# Editing a nanobody against a HigA family antidote protein

The target is a HigA family addiction module antidote protein from Leptolyngbyaceae.

Target sequence: MTETRFNHLPLCDRPMPAAEVIKDMYMEDMSGAQLATAIDVSASTVSRMLNGKSALTPELAIKICAHIGGSPAVLMRIETEYRLAIAQLETDTSKIKPRELVTA

Starting nanobody and first reference, numbered sequentially: QVQLVETGGGLVQAGGSLRLSCVASGGTSSIARIGWFRQAPGKERDFVAGITWSSGIAYYQDSVKGRFTISRDNAKNTVYLQMNSLKPEDTAVYYCKARVLRGYSYSDSEAVWGRGTLVTVSS

The predicted pose of the binder on its target:
């Protein structure tokens, strides 16, 4: 669903959720269920994040990186940029005016 | 139809440096990301470094962070891995991998691998 909102961009320019980076890092030979077991979270929690149904949270990023390595901060930067791109498509700012300086 | 060719491997003494190149061709506008993986003898293939296309954010395996730098040259469809302070445990065949989109969803994609380039680090 959310990927179709970027149809106006070339494929290589689309924002990417942190889930895609996580899939690289755990080498595609570990299932989402195995990851969930290893970090003691429900399989549903991991599956929803990996499939784009929920955002990566800081707590989940920390648990994932404790098991597979990498930086929670980097994962959160990637996720934040992705979520900001979605929000920019959905947030109307046309009625919000830049602050003006007060004149004497 | 995306094809990847790695170059730059070789023999180097510990503490030395190498720069690997991964040149992409064929349908490169469908590439979502490129990363580097390596396989040491008798080991499974392991992630090394990757870079996001839209924002250029690099991400690394812990053991290489601070020593390796991944970068991208958009004009040449090339991704580089600068490897500094090399150690004997970095000895492996290094592969680049592209995640190639077939449509607008990341779930409708495939992995394309290069043939690999051997890096040997002598003590």
């Amino acid at each position: 669903m959310t990927e179709t909102r970027f149809n106006h961009l070339p494929l290589c320019d689309r924002p990417m959720p942190a889930a895609e980076v996580i899939k690289d890092m755990y080498m595609e030979d570990m299932s989402g269920a195995q990851l969930a077991t290893a970090i003691d979270v429900s399989a549903s929690t991991v599956s929803r994040m990996l499939n784009g149904k929920s955002a990566l949270t800081p707590e989940l990023a920390i648990k994932i990186c404790a098991h597979i390595g990498g930086s929670p901060a980097v994962l959160m930067r990637i996720e934040t940029e992705y979520r900001l791109a979605i929000a920019q498509l959905e947030t109307d700012t046309s009625k919000i005016k830049p602050r003006e300086l007060v004149t004497a | 139809q995306v094809q990847l060719v790695e170059t730059g491997g070789g023999l180097v003494q510990a503490g030395g440096s190498l720069r690997l190149s991964c040149v992409a061709s064929g349908g490169t506008s469908s590439i979502a990301r490129i990363g580097w993986f390596r396989q040491a003898p008798g080991k499974e293939r392991d992630f090394v470094a990757g870079i996001t296309w839209s924002s250029g954010i690099a991400y690394y395996q812990d053991s290489v962070k601070g020593r390796f730098t991944i970068s991208r040259d958009n004009a040449k469809n090339t991704v580089y891995l600068q490897m500094n302070s090399l150690k004997p445990e970095d000895t492996a065949v290094y592969y680049c991998k592209a995640r190639v989109l077939r449509g607008y969803s990341y779930s409708d994609s495939e992995a394309v691998w290069g043939r690999g380039t051997l890096v040997t680090v002598s003590s």

Each effect reported here rests on a computed assessment of a modelled structure, with nothing measured.

## S29F

Does S29F affect how the binder binds the target?

Result: It seems to: predicted binding weakens. In CDR1, S29 makes a backbone hydrogen bond with target C12, whereas F29 finds no steady partner. Farther away, binder Y59 loses its hydrogen bond to target D24. The reference stays.

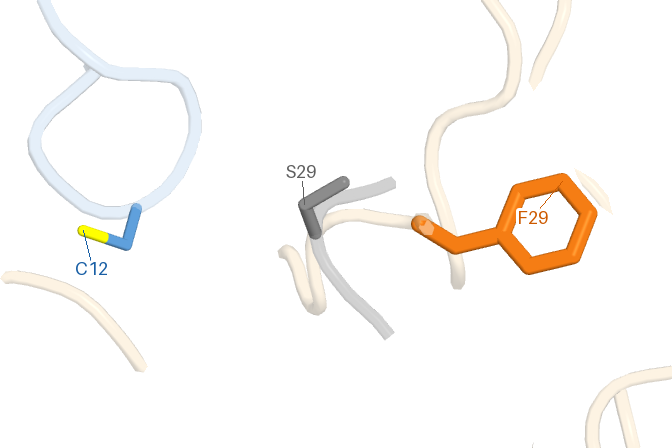
S29F near target C12, with the old side chain gray, the new one orange and target residues blue. In every panel, a dashed line is a polar contact in that particular model; some don't hold up in repeat predictions, and the text doesn't count them.

## T28V and S29Y

Does binding survive T28V and S29Y intact?

Result: Yes, it is predicted to stay about level, and the reference stays. In CDR1, V28 only grazes target C12, as T28 does. Y29 gives up the backbone bond but rests against C12, which may compensate. Losing that bond is therefore not always costly.

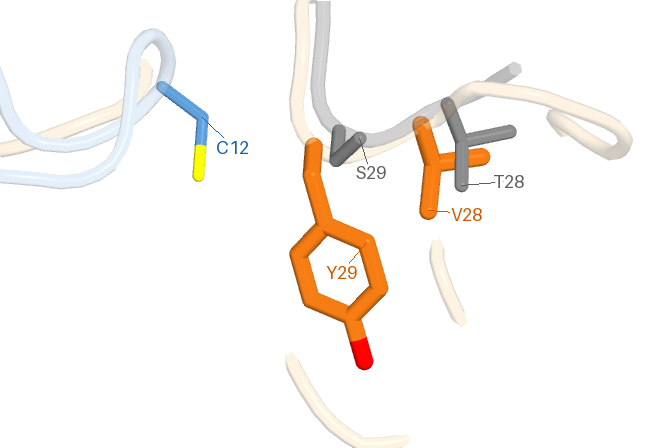
S29Y and T28V beside target C12.

## Y59F and Y104E

How do Y59F and Y104E look for binding?

Result: Poor; modelled binding deteriorates, so neither edit is kept. In CDR2, F59 lacks the hydroxyl that bonds to target D24, though it still touches target V21 and adds M25. In CDR3, Y104 lies against target N7, L11 and R14, while E104 makes only glancing contacts. Either loss could be responsible.

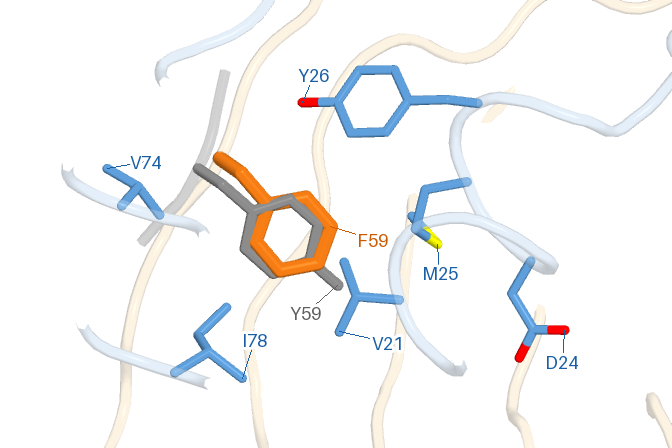
Y59F among target V21, D24, M25, Y26, V74 and I78.

## T52V and Y59L

Would dropping T52V and Y59L from the panel mean missing a better binder?

Result: Yes, this mutant is predicted to bind better and becomes the reference. L59 gives up the hydrogen bond to target D24, keeps target V21 and reaches V74 and I78. A branched hydrocarbon plausibly suits this nonpolar helical surface. Also in CDR2, V52 keeps target M16 but loses I78. The gain belongs to the pair.

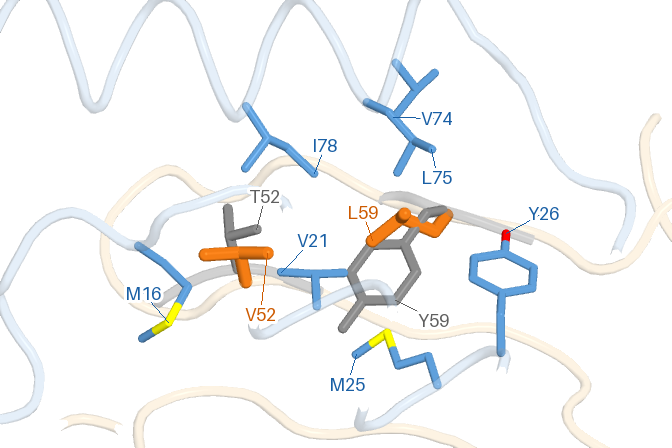
Y59L and T52V with target M16, V21, M25, V74 and I78.

## G50Q and L59R

Do G50Q and L59R strengthen the binder's hold on the target?

Result: No, predicted binding gets far weaker, and the reference stays. The mutant has no reliable docked position, so its contacts are unknown. Judging from the reference, glutamine may crowd the spot where CDR2's G50 skims target M25, and arginine would put a charge against nonpolar target V21, V74 and I78.

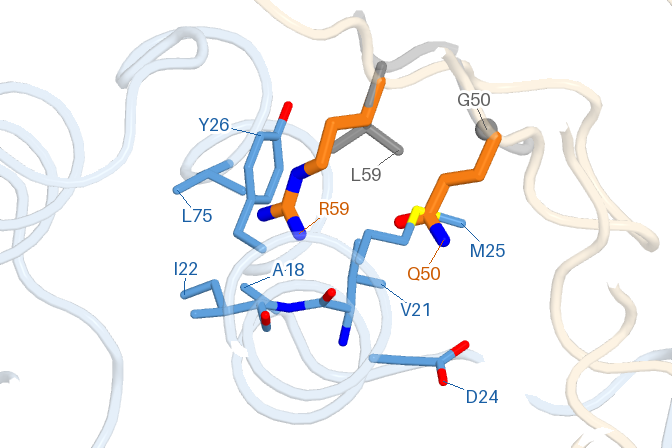
L59R and G50Q laid onto the reference pose, near target V21, D24, M25 and L75.

## S30G and R33F

If S30G and R33F were made, would binding suffer?

Result: No, it is expected to improve, and this mutant becomes the reference. In CDR1, R33 forms a salt bridge with target D24 and a hydrogen bond to the target E20 backbone. F33 forfeits both, keeps touching target M16 and D24, and adds V21. Binder V52 regains target I78, and L59 adds target M25. Better nonpolar packing may explain the gain, although G30, which like serine only brushes target L11, could contribute.

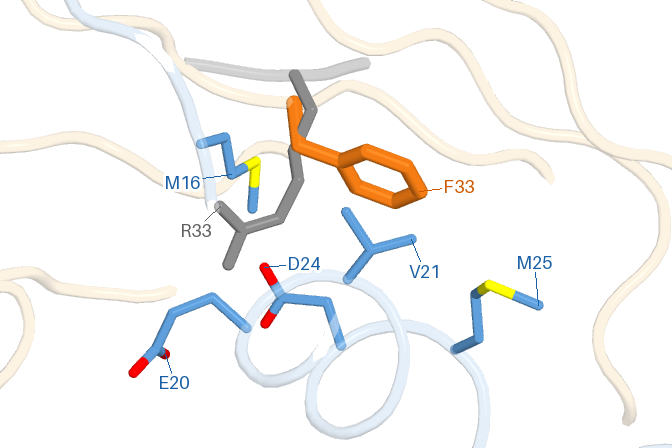
R33F against target M16, E20, V21, D24 and M25.

## G103M and Y106N

Do G103M and Y106N affect binding?

Result: They don't appear to in the prediction, and neither is kept. In CDR3, Y106 covers target M16, P17 and E20, while N106 holds no lasting contact. M103 settles against target L11, which glycine only skims, and binder L101 reaches L11 too. These gains may offset the missing ring.

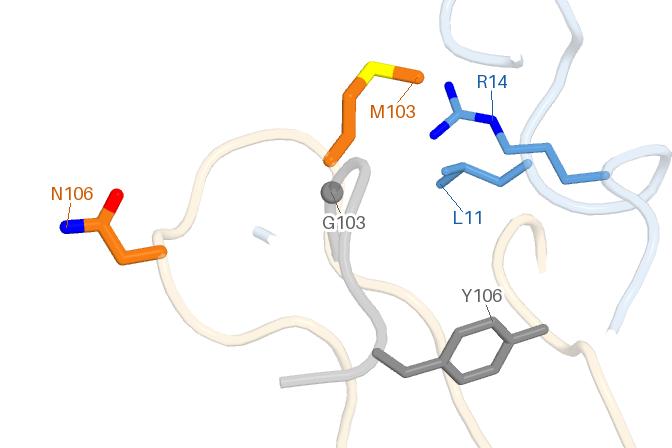
Y106N and G103M near target L11 and R14, with the old binder laid onto the new pose.

## S54N and Y104V

Does binding survive S54N and Y104V intact?

Result: Yes, computed binding is about the same, and the reference stays. In CDR2, N54 keeps serine's contact with target D13 but loses its hydrogen bond to the target R14 backbone. Binder G103 now bonds to R14, perhaps compensating. V104 touches target N7, whereas Y104 in this reference touches target E3 and T4.

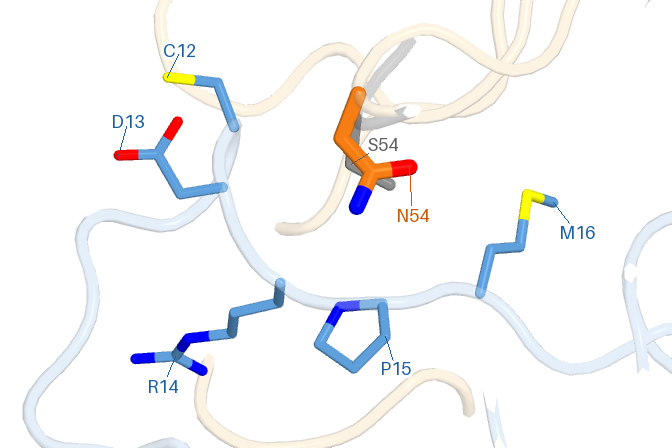
S54N beside the target loop region from C12 to M16.

## G30K and L59N

How do G30K and L59N look for binding?

Result: Unfavorable; predicted binding declines, and the reference stays. N59 retains target M25 and V74 but loses V21 and I78, and binder F33 also loses V21. A polar amide probably suits this patch less well than leucine. K30 gains contact with target L11, but its own effect cannot be separated.

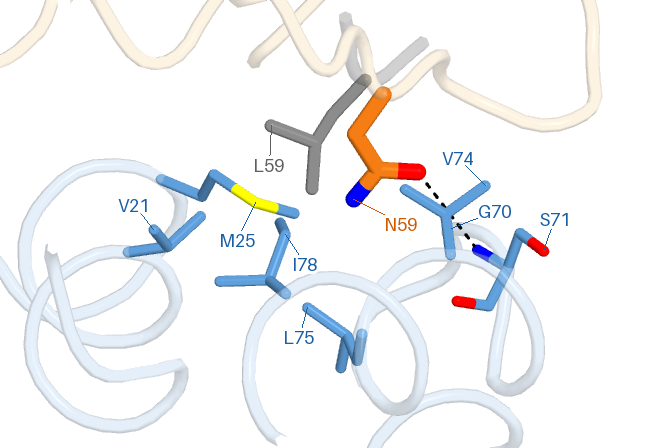
L59N among target V21, M25, V74, L75 and I78.

## L59Y

Would leaving out L59Y mean missing a better binder?

Result: No, modelled binding declines, so L59 stays. Tyrosine touches target M25, G70, S71, V74 and L75 and hydrogen-bonds to the target G69 and S71 backbones, yet loses target V21 and I78. This lone edit shows that leucine is favored here, perhaps because covering those nonpolar residues matters more than adding hydrogen bonds.

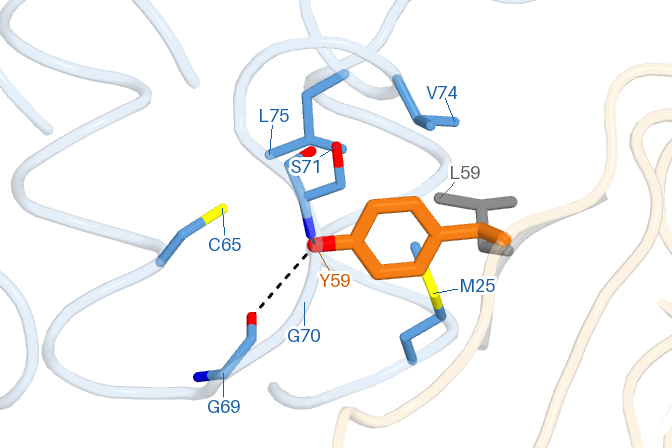
L59Y with target M25, G69, G70, S71, V74 and L75.

## G30H and A111S

Do G30H and A111S strengthen the binder's hold?

Result: No, predicted binding stays roughly where it is, as does the reference. H30 rests on target L11, which glycine hardly reaches. In CDR3, A111 has no steady partner and S111 merely grazes target E28. Both positions seem peripheral.

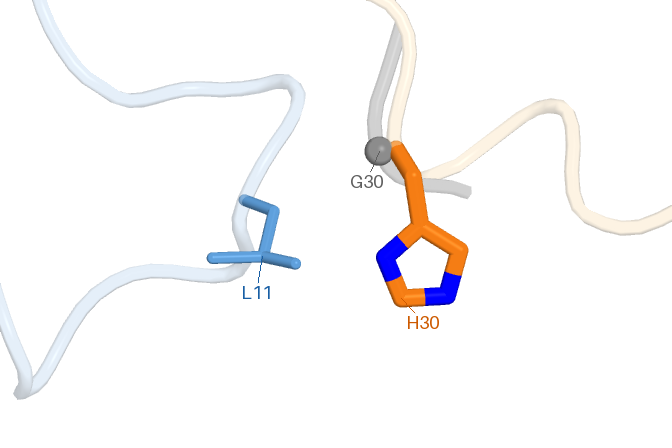
G30H next to target L11.

## V52A and G103N

If V52A and G103N were made, would binding suffer?

Result: Yes, it is predicted to suffer greatly, so both are discarded. V52 sits against target M16 and I78, while the shorter A52 holds neither, and binder F33 loses target V21. N103, like glycine, only brushes target L11. A gap in the nonpolar core is the likelier cause, though the edits are not tested apart.

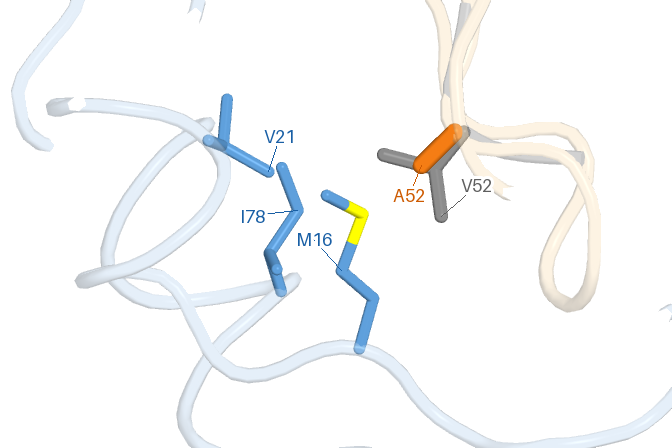
V52A facing target M16, V21 and I78.

## R99S and Y106F

Do R99S and Y106F affect binding?

Result: Apparently not; computed binding is about level, and the reference stays. In CDR3, S99 replaces arginine's salt bridge to target D24 with a hydrogen bond. F106 covers target M16, P17 and E20 as tyrosine does, and adds a backbone bond with target M1. Neither the charge nor the hydroxyl looks essential in this pairing.

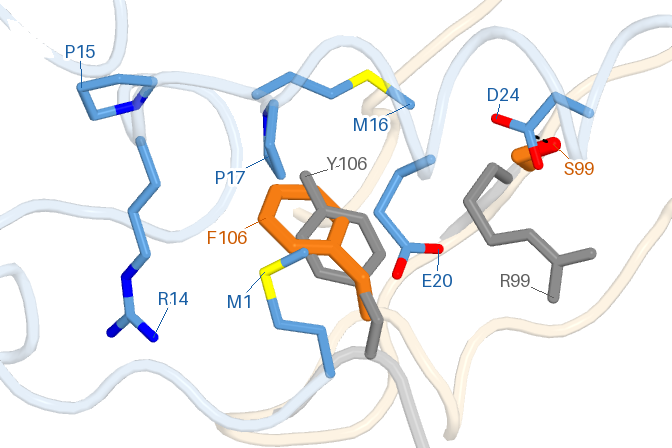
Y106F and R99S with target M1, M16, P17, E20 and D24.

## I57V

Does binding survive I57V intact?

Result: Yes, it is expected to hold steady, and the reference keeps I57. Valine is one carbon smaller but still meets target R77 and I78 from CDR2. Binder F33 loses target V21 here too, so that loss alone need not weaken predicted binding.

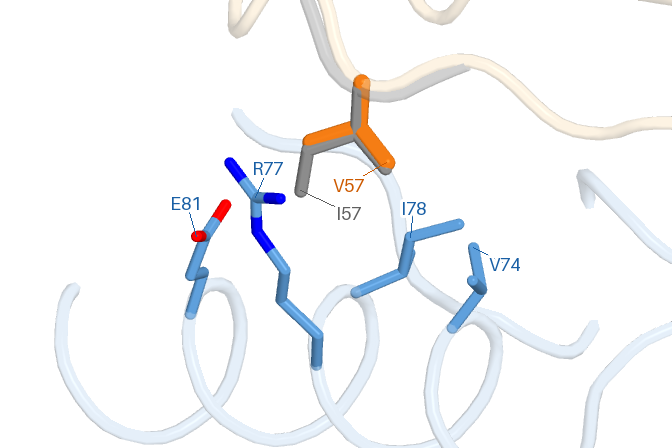
I57V beside target V74, R77, I78 and E81.

## S29F and K97Q

How do S29F and K97Q look for binding?

Result: Poor; predicted binding falls, and the reference stays. In CDR3, K97 forms a salt bridge with target E28 and bonds to the target D24 backbone. Neutral Q97 does neither, although binder R45 now pairs with E28. F29 again loses the backbone bond with target C12. Since S29F alone is unfavorable in the starting design, the cost of K97Q is uncertain.

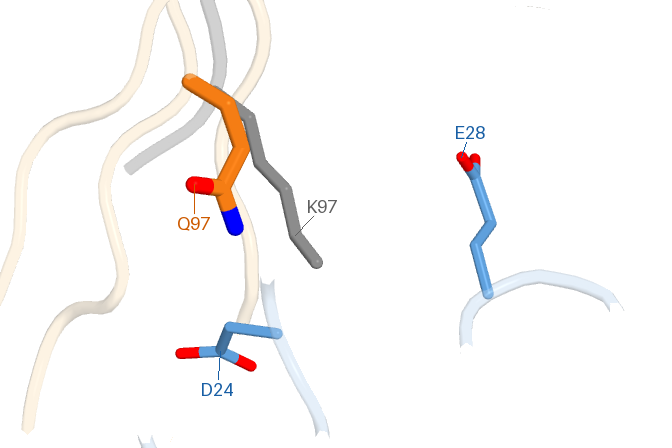
K97Q near target D24 and E28.

## Y104S

Would omitting Y104S mean missing a better binder?

Result: Yes, it is predicted to bind better and becomes the reference. Y104 leans on target E3 and T4, whereas S104 keeps T4 and forms a backbone hydrogen bond with E3. Binder S105 gains a hydrogen bond to target T2, and Y106 a backbone bond with target M1. The small serine may let CDR3 lie alongside the target's N-terminus, which the bulkier valine does not achieve.

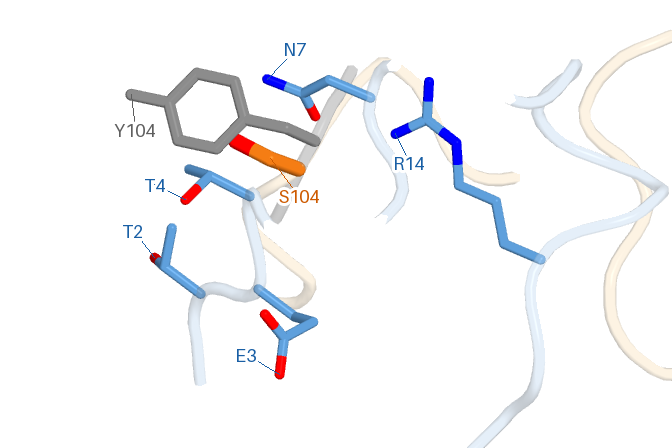
Y104S with target T2, E3, T4, N7 and R14.

## G103F and Y106H

Do G103F and Y106H strengthen the binder's hold?

Result: No, modelled binding gets weaker, and the reference stays. H106 loses tyrosine's contacts with target M1, M16, P17 and E20, while F103, like glycine, only skims target L11. Binder S104 also lets go of target E3 and T4. The pair seems to undo the loop's pairing with the N-terminus.

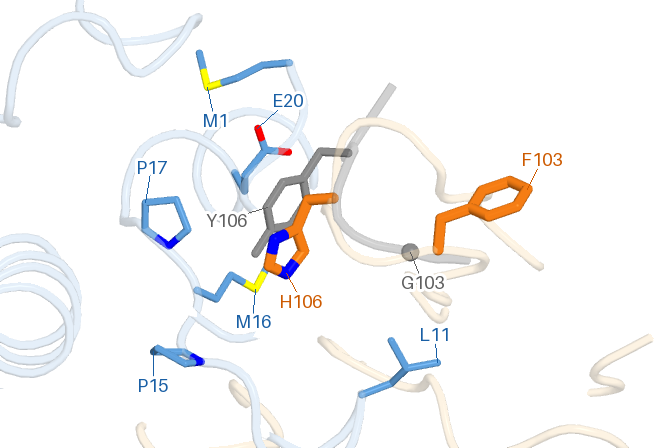
Y106H and G103F near target M1, L11, M16, P17 and E20.

## F33A and Y106E

If F33A and Y106E were made, would binding suffer?

Result: Yes, predicted binding drops, and neither edit is kept. A33 retains target M16 but loses V21 and D24. E106 keeps target P17 and bonds to target Y82, but leaves target M1, M16 and E20, perhaps repelled by E20's like charge. Losing either ring could account for the decline.

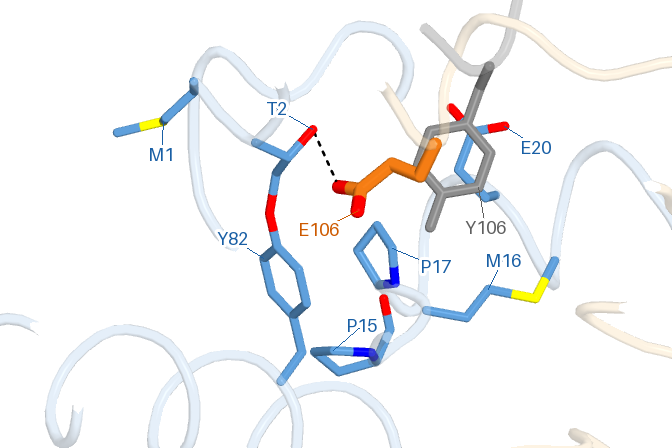
Y106E with target M1, M16, P17, E20 and Y82.

## What the target wants

The best design carries S30G, R33F, T52V, Y59L and Y104S. It is predicted to bind far better than the start, with a confidently modelled interface.

Final sequence: QVQLVETGGGLVQAGGSLRLSCVASGGTSGIAFIGWFRQAPGKERDFVAGIVWSSGIALYQDSVKGRFTISRDNAKNTVYLQMNSLKPEDTAVYYCKARVLRGSSYSDSEAVWGRGTLVTVSS

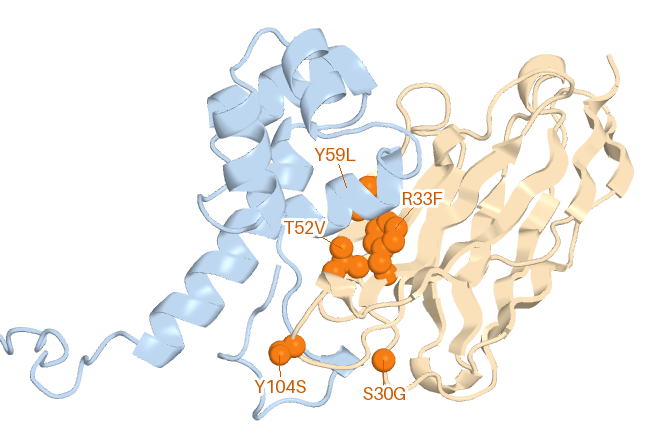
The final complex, with the target pale blue, the binder pale orange and side chains that differ from the start as orange spheres.

The predictions favor nonpolar coverage of target M16, V21, M25, V74 and I78. The binder supplies it with an aromatic ring at 33, valine at 52, leucine at 59 and isoleucine or valine at 57, while framework F37 and F47 flank target M25. Leucine beats tyrosine at 59 in a direct comparison; the evidence at 33 and 52 comes from paired edits.

Around this core, the predictions favor a small serine at binder position 104 and tyrosine, or possibly phenylalanine, at 106, with CDR3 hydrogen-bonding to the target's N-terminus. Binder K97 and R99 complement target E28, D24 and E20, though R99 appears replaceable.

They disfavor phenylalanine at binder position 29. With less certainty, because the edits come in pairs, they also argue against polar or charged residues at 59, alanine at 33 or 52, glutamine at 50 or 97, and histidine or glutamate at 106.